Shaping a nanobody against a Nitrospinota thiamine-binding domain protein

The starting design is a 113-residue nanobody that sits across a helical patch and a neighboring strand of its target, a thiamine-binding protein domain-containing protein from Nitrospinota. Every structure and binding outcome here comes from computation, not experiment.

Target sequence, possibly a single domain: MATFNVLIVAEFNGIAEEAEKEVFLRLEEACFERIPTLSRAWEIKLDAPDEAEAKNDAIEKFVNVCRTNPFELRMVVQSGTGLVIRRKKEFEP

Starting nanobody: QVQLQESGGGLVQPGGSLRLSCAASGTGASIDTMGWYRQAPGKERELVASIPSPSGIKYAESVEGRFTISRDNVKNTLYLQMNSLKPEDTAMYYCRDIERNSWGQGTQVTVSS

Folding the sequences together gives this model.
């Protein structure tokens, strides 16, 4: 067993505004931390025997939260043992 | 559909302790991402703690260090150990299966001198 940080980036195509609020709140309450430098990315810490099981567990959790509302979900998923690096840069005209 | 039943609430003095339990039952009653919520009189229901895995646990800032969420996957039971209780912890406490969006009926915790 090891602890993995799983990154999810997702699109919520066709989701109603009220459903989006409910899903985002419930994702946060389920320990998906929204990545503040992006609008549609989350990180979660999970214990698993390997990286593949950590990814599958994160996908299942994310999908289960989302499936209570109608829309098309698209996602990419990656994991590692380190934290996601976050950067904000402003470029002057 | 999973059914959730809380127990272990009661009246306790400030500084005291209580342990809440939430038993999950019903067809396919394996529990995964679970949480404890509370609702004080005149306030909205709020997350107290959630547990997607042993190391990914989330606590409300107001209870961190005092409350401990845990689970027994053999018994399909969720626990909340509440120590150093304060009057502001007085609320109805609810168990939730966060993935299925299923709620228990609640157990009252009252902290008063």
């Amino acid at each position: 067993m090891a602890t993995f940080n799983v990154l999810i980036v997702a699109e919520f195509n066709g989701i109603a505004e009220e459903a989006e609020k409910e899903v985002f709140l419930r994702l946060e309450e389920a320990c998906f931390e929204r990545i503040p430098t992006l609008s549609r990315a989350w990180e979660i810490k999970l214990d698993a025997p390997d990286e593949a099981e950590a990814k599958n567990d994160a996908i299942e959790k994310f999908v289960n939260v989302c499936r209570t509302n109608p829309f098309e979900l698209r996602m990419v998923v990656q994991s590692g043992t380190g934290l996601v690096i976050r950067r904000k840069k402003e470029f002057e005209p | 559909q999973v059914q959730l039943q809380e127990s272990g609430g009661g009246l306790v003095q400030p500084g005291g302790s209580l342990r809440l339990s939430c038993a999950a039952s019903g067809t396919g009653a394996s529990i995964d991402t679970m949480g404890w919520y509370r609702q004080a009189p005149g306030k909205e229901r709020e997350l107290v703690a959630s547990i997607p895995s042993p190391s990914g646990i989330k606590y409300a800032e107001s209870v961190e260090g005092r409350f401990t969420i845990s689970r027994d996957n053999v018994k399909n039971t969720l626990y909340l150990q509440m120590n150093s209780l304060k009057p502001e912890d007085t609320a109805m406490y609810y168990c939730r299966d966060i993935e299925r969006n299923s709620w228990g009926q609640g157990t009252q915790v009252t902290v008063s001198s």

Numbering is sequential along each chain. The nanobody's CDR2 lies against target residues I44 to D47 in the strand, while CDR3 reaches the helical residues R26, K61 and N64. Framework residues Y37 and L47 meet the target's E29. Each trial mutates the nanobody's best sequence so far, called the parent sequence.

Q: What do S55T, R96S and N101T do together? S55 in CDR2 hydrogen-bonds to target T3 and D47. In CDR3, R96 forms a salt bridge with target E29, and both R96 and N101 rest against target R26.

A: The variant ranks far lower, and no reliable binding pose emerges. Two parts of the interface change at once, so the loss cannot be assigned to one mutation.

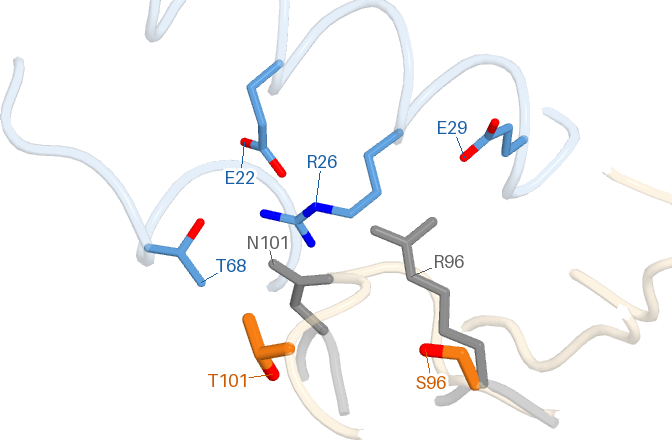
N101T and R96S laid onto the parent's pose near target E22, R26 and E29, with old side chains gray, new ones orange and target residues blue. In every panel, a dashed line is a polar contact in that particular model; the description keeps to bonds found in a majority of the models.

Q: How do P54F, I57D and I98L fare? In CDR2, P54 leans on target D47 and I57 grazes C31. I98 in CDR3 contacts target R26 and A30, with a backbone hydrogen bond to R26.

A: The calculation strongly disfavors them and cannot place the nanobody with confidence. Replacing proline may reshape CDR2, and aspartate adds charge to an acidic site, but neither effect is isolated.

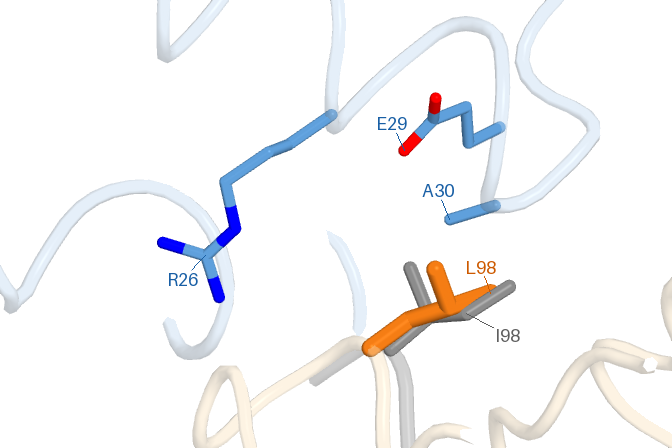
I98L beside target R26, E29 and A30.

Q: What about D32E, P52S and R96H? D32 in CDR1 has no stable contact, P52 in CDR2 sits against target C31, I44 and K61, and R96 pairs with target E29 while lying near the like-charged R26.

A: The ranking is about level, and the parent sequence stays. E32 forms a salt bridge with target K61, though close to the acidic D57. S52 keeps only C31, H96 keeps R26 but loses the salt bridge, and N101 gains a hydrogen bond to target E22. Gains and losses may cancel.

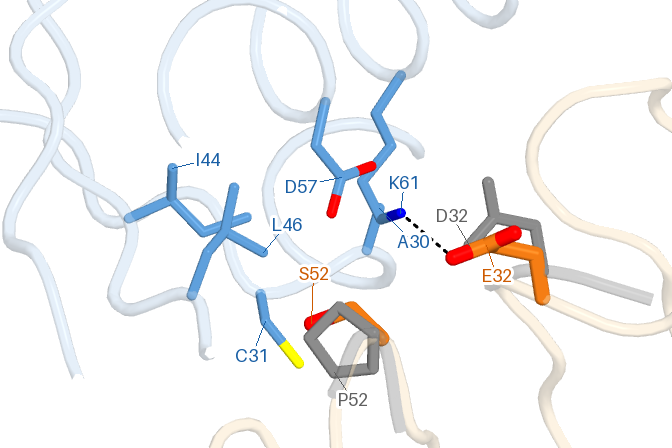
P52S and D32E with target C31, I44, D57 and K61.

Q: What follows from S53H, S55K and E99R? S53 in CDR2 touches target L46, and S55 bonds to T3 and D47. E99 in CDR3 forms a salt bridge with target K61 and hydrogen bonds to N64 and R26.

A: This set ranks far lower, with no dependable pose. Arginine would put a positive charge beside target K61, and lysine lacks serine's hydroxyl. Either could contribute.

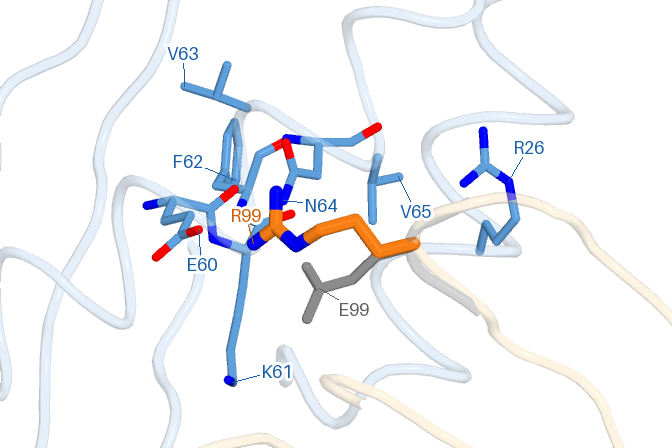
E99R laid onto the parent's pose near target R26, E60, K61 and N64.

Q: What does P52N do alone, where proline rests against target C31, I44 and K61?

A: It ranks higher and becomes the parent sequence. N52 contacts target C31, I44 and L46, and S55 now also touches K45. In exchange, I98 stops leaning on target R26 and E99 loses its salt bridge to K61. Freeing the backbone from proline's ring may let CDR2 settle better along the strand.

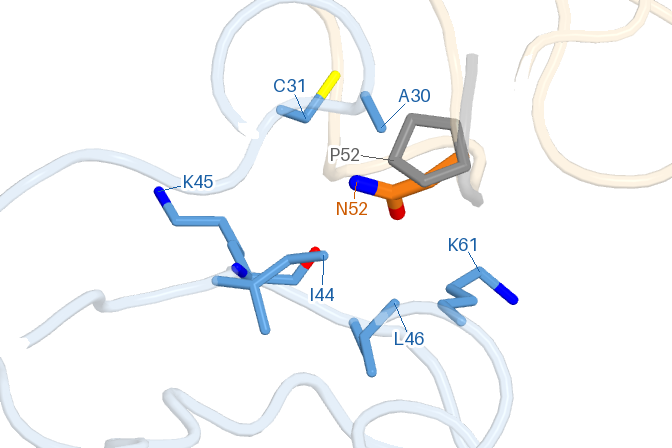
P52N among target C31, I44, L46 and K61.

Q: How does S55D compare? The serine hydrogen-bonds to target T3 and D47, also bonds to D47 through the backbone, and touches K45.

A: It is strongly disfavored by the calculation. Those bonds vanish and D55 sits near the like-charged target D47, while N52 slips off I44 and L46. Lost hydrogen bonds, compounded by repulsion, are the likely cause.

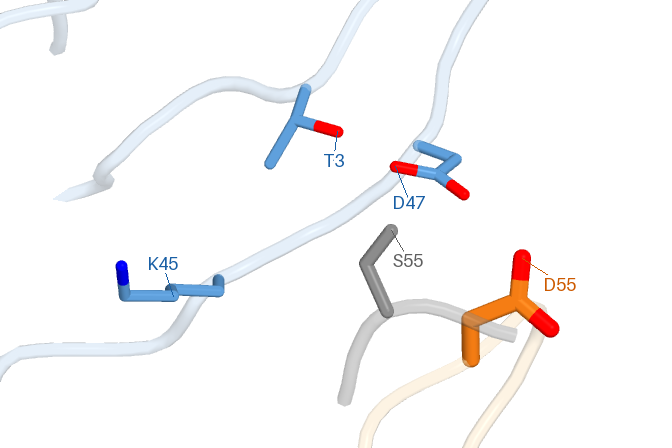
S55D beside target T3, K45 and D47.

Q: What happens with N52L and S55R? N52 lies against target C31, I44 and L46, and S55 bonds to T3 and D47.

A: The pair ranks lower. L52 keeps the old contacts and adds target K61, R55 forms a salt bridge with D47, and framework K58 gains one with target E33. These apparently fail to make up for serine's hydrogen bonds, although leucine may share the blame.

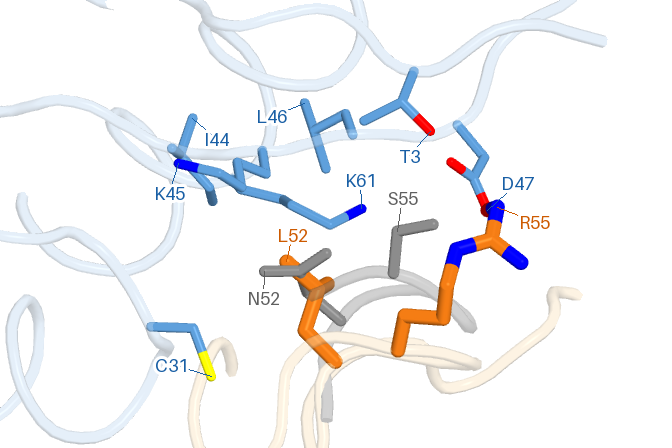
N52L and S55R with target T3, C31, I44, L46, D47 and K61.

Q: What do G56D and I57P bring to CDR2? G56 only brushes target C31 and K45, and I57 brushes C31.

A: The calculation disfavors them. D56 hardly reaches target K45, and P57 makes no lasting contact. Nearby, N52 leaves target L46, and S53 and P54 no longer rest on D47, which suggests that the loop's shape has shifted.

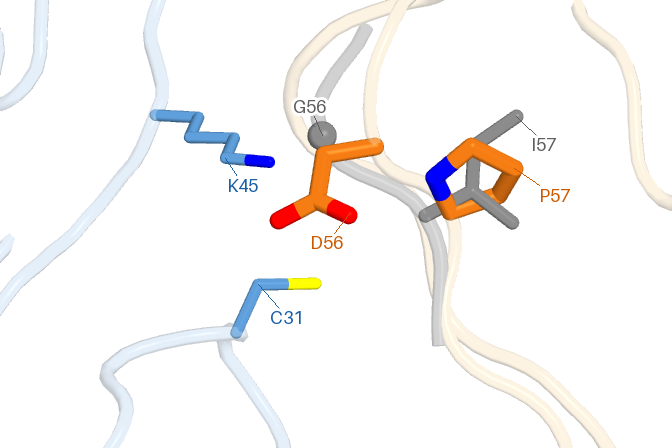
G56D and I57P near target C31 and K45.

Q: What is the effect of D32I? In the present parent sequence, D32 forms a salt bridge with target K61 and lies near D57.

A: The ranking is essentially unchanged, and the mutation is not kept. I32 only skims target K61, but E99 regains its salt bridge to that lysine. This substitute pairing, along with relief from repulsion by D57, may offset the loss.

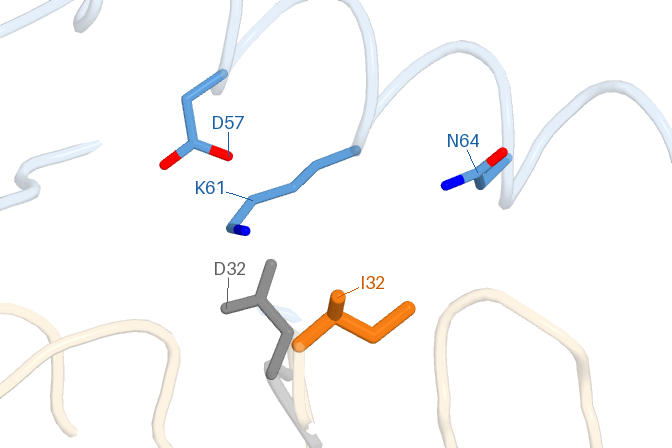
D32I near target D57, K61 and N64.

Q: How do T33A and N52L fare together? T33 in CDR1 rests on target A30, and N52 on C31, I44 and L46.

A: They rank far lower. A33 still touches target A30, and L52 trades L46 for K61. Elsewhere, S55 loses its hydrogen bond to target T3 and the nanobody's L47 leaves E29. Less bulk at 33 or less polarity at 52 could unsettle the fit, but the trial cannot separate them.

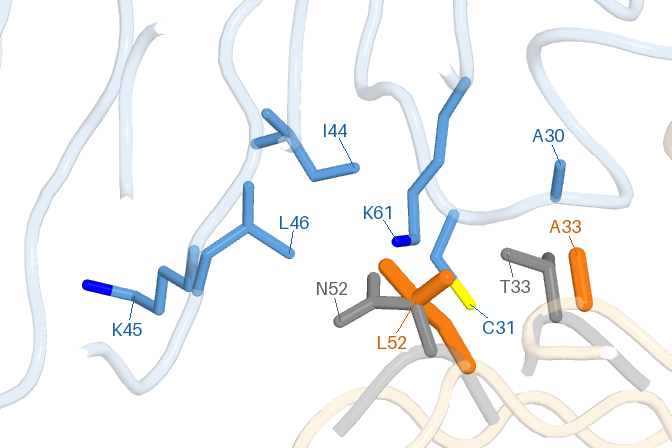
N52L and T33A with target A30, C31, I44 and K61.

Q: What does G28T do, at a CDR1 position with no consistent target contact?

A: It ranks about the same and is set aside. T28 also stays clear of the target, which probably explains the indifference, although N52 loses touch with target I44.

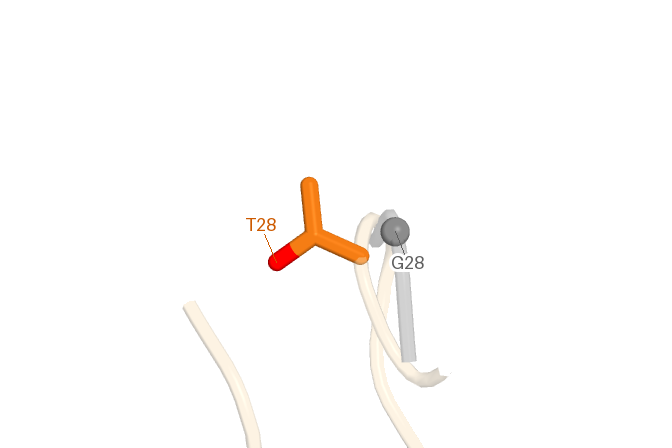
G28T, with no target residue close enough to be drawn.

Q: What comes of S50P and E99K? S50 in CDR2 hydrogen-bonds to the backbone of target E29. E99 lies against target K61 and N64 and bonds to N64.

A: The calculation strongly disfavors the pair and finds no convincing pose. Proline cannot donate a hydrogen bond, and lysine would face the positive target K61. Either or both may be responsible.

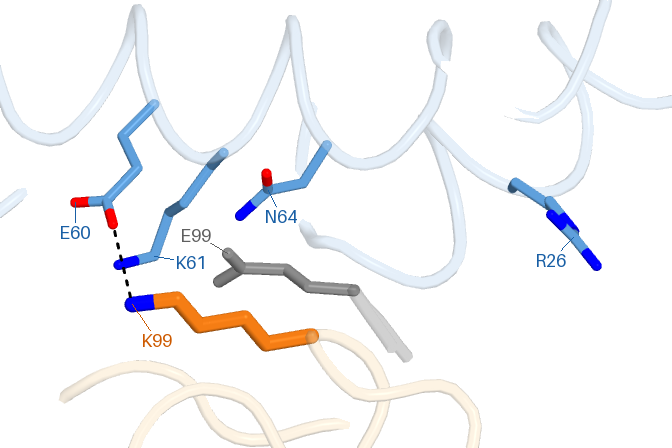
E99K near target R26, E60, K61 and N64.

Q: What happens when G28T is combined with T33V? G28 lies away from the interface, and T33 touches target A30.

A: The combination is favored by the calculation, and both mutations enter the parent sequence. V33 contacts target K61 as well as A30. N52 now hydrogen-bonds to K61 and the backbone of A30, while giving up L46. Since G28T alone is neutral and T28 still makes no contact, T33V is the likely source of the gain. Swapping a hydroxyl for a methyl should suit the nonpolar A30 and the hydrocarbon stem of K61.

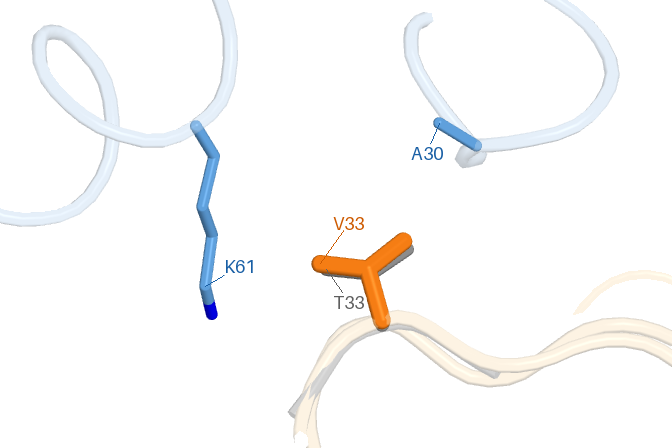
T33V beside target A30 and K61.

Q: What does S55R do by itself, replacing the serine bonded to target T3 and D47?

A: It ranks far lower. R55 lies against target D47 and forms a salt bridge with it, but serine's hydrogen bonds are gone, and S53 loses its bond to D47 and its contact with L46. Opposite charge seems a poor substitute for a small side chain that fits closely.

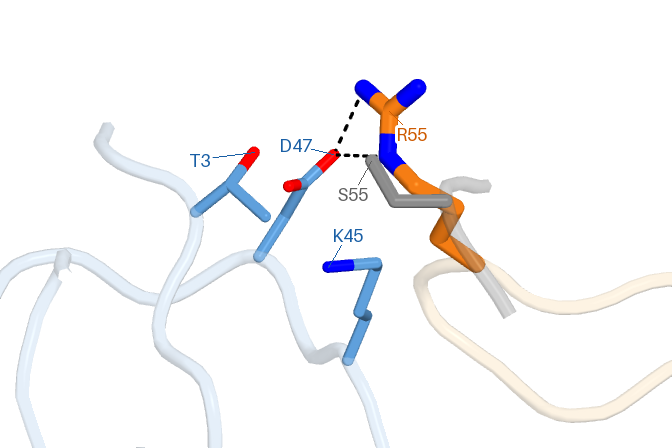
S55R beside target T3, K45 and D47.

Q: And S55L, which puts a nonpolar side chain in place of that same hydrogen-bonding serine?

A: The calculation strongly disfavors it. L55 spreads over target K45, L46 and D47 without hydrogen bonding, and S53 loses its bond to the K45 backbone. Acidic, basic and nonpolar replacements all rank far lower, pointing to serine's size and hydroxyl as what matters.

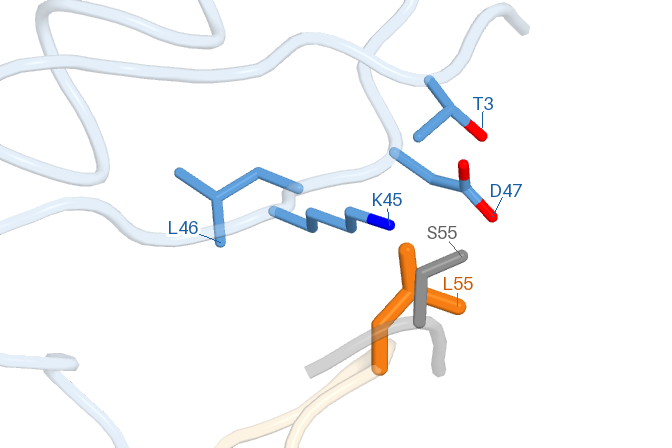
S55L against target T3, K45, L46 and D47.

Q: How do I31F, D32E and G56S compare with the parent sequence? I31 in CDR1 has no regular contact, D32 pairs with target K61 near D57, and G56 brushes C31 and K45.

A: They rank higher and are all carried forward. F31 makes no stable contact. E32 keeps the salt bridge and now also lies against target K61, still near D57. S56 contacts target C31 and I44 and hydrogen-bonds to the K45 backbone. The longer acid and the new hydroxyl are both plausible contributors, but no trial isolates either.

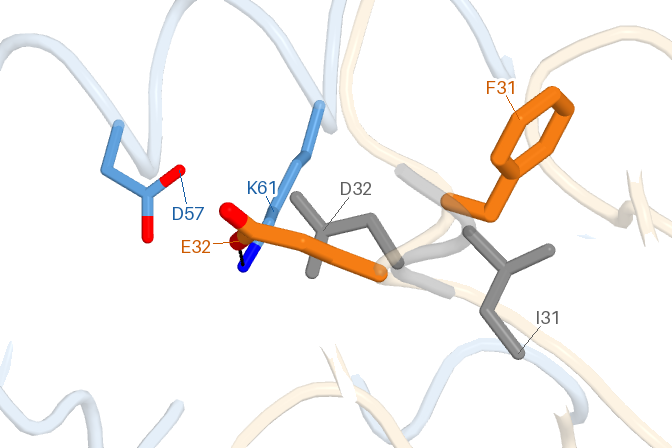
D32E and I31F near target D57 and K61.

That variant is the best overall, carrying G28T, I31F, D32E, T33V, P52N and G56S. It ranks far higher than the starting design, and its interface is predicted with confidence.

Final nanobody: QVQLQESGGGLVQPGGSLRLSCAASGTTASFEVMGWYRQAPGKERELVASINSPSSIKYAESVEGRFTISRDNVKNTLYLQMNSLKPEDTAMYYCRDIERNSWGQGTQVTVSS

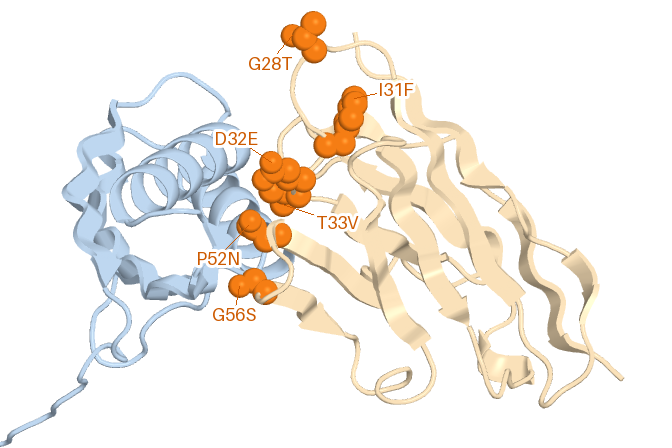
The final complex, with the target pale blue, the nanobody pale orange and side chains that differ from the start as orange spheres.

Along the target's strands, the predictions favor small polar side chains in CDR2. The clearest case is S55, bonded to target T3 and D47, with S53 and S56 bonding to the K45 backbone beside it. Around target A30 and K61, they favor asparagine over proline at 52 and, most likely, valine at 33. E32 pairs with K61, although isoleucine there ranks about as well as aspartate in an earlier parent sequence.

The favored design also keeps Y37, L47, S50 and R96 around target E29, K58 paired with E28, and I98, E99 and N101 at R26, with E99 reaching K61 and N64. None of these is tested alone. The predictions argue most firmly against charge or bulk at 55. On weaker evidence from combined mutations, they also disfavor leucine at 52, positive charge at 99, and proline at 50 or 57.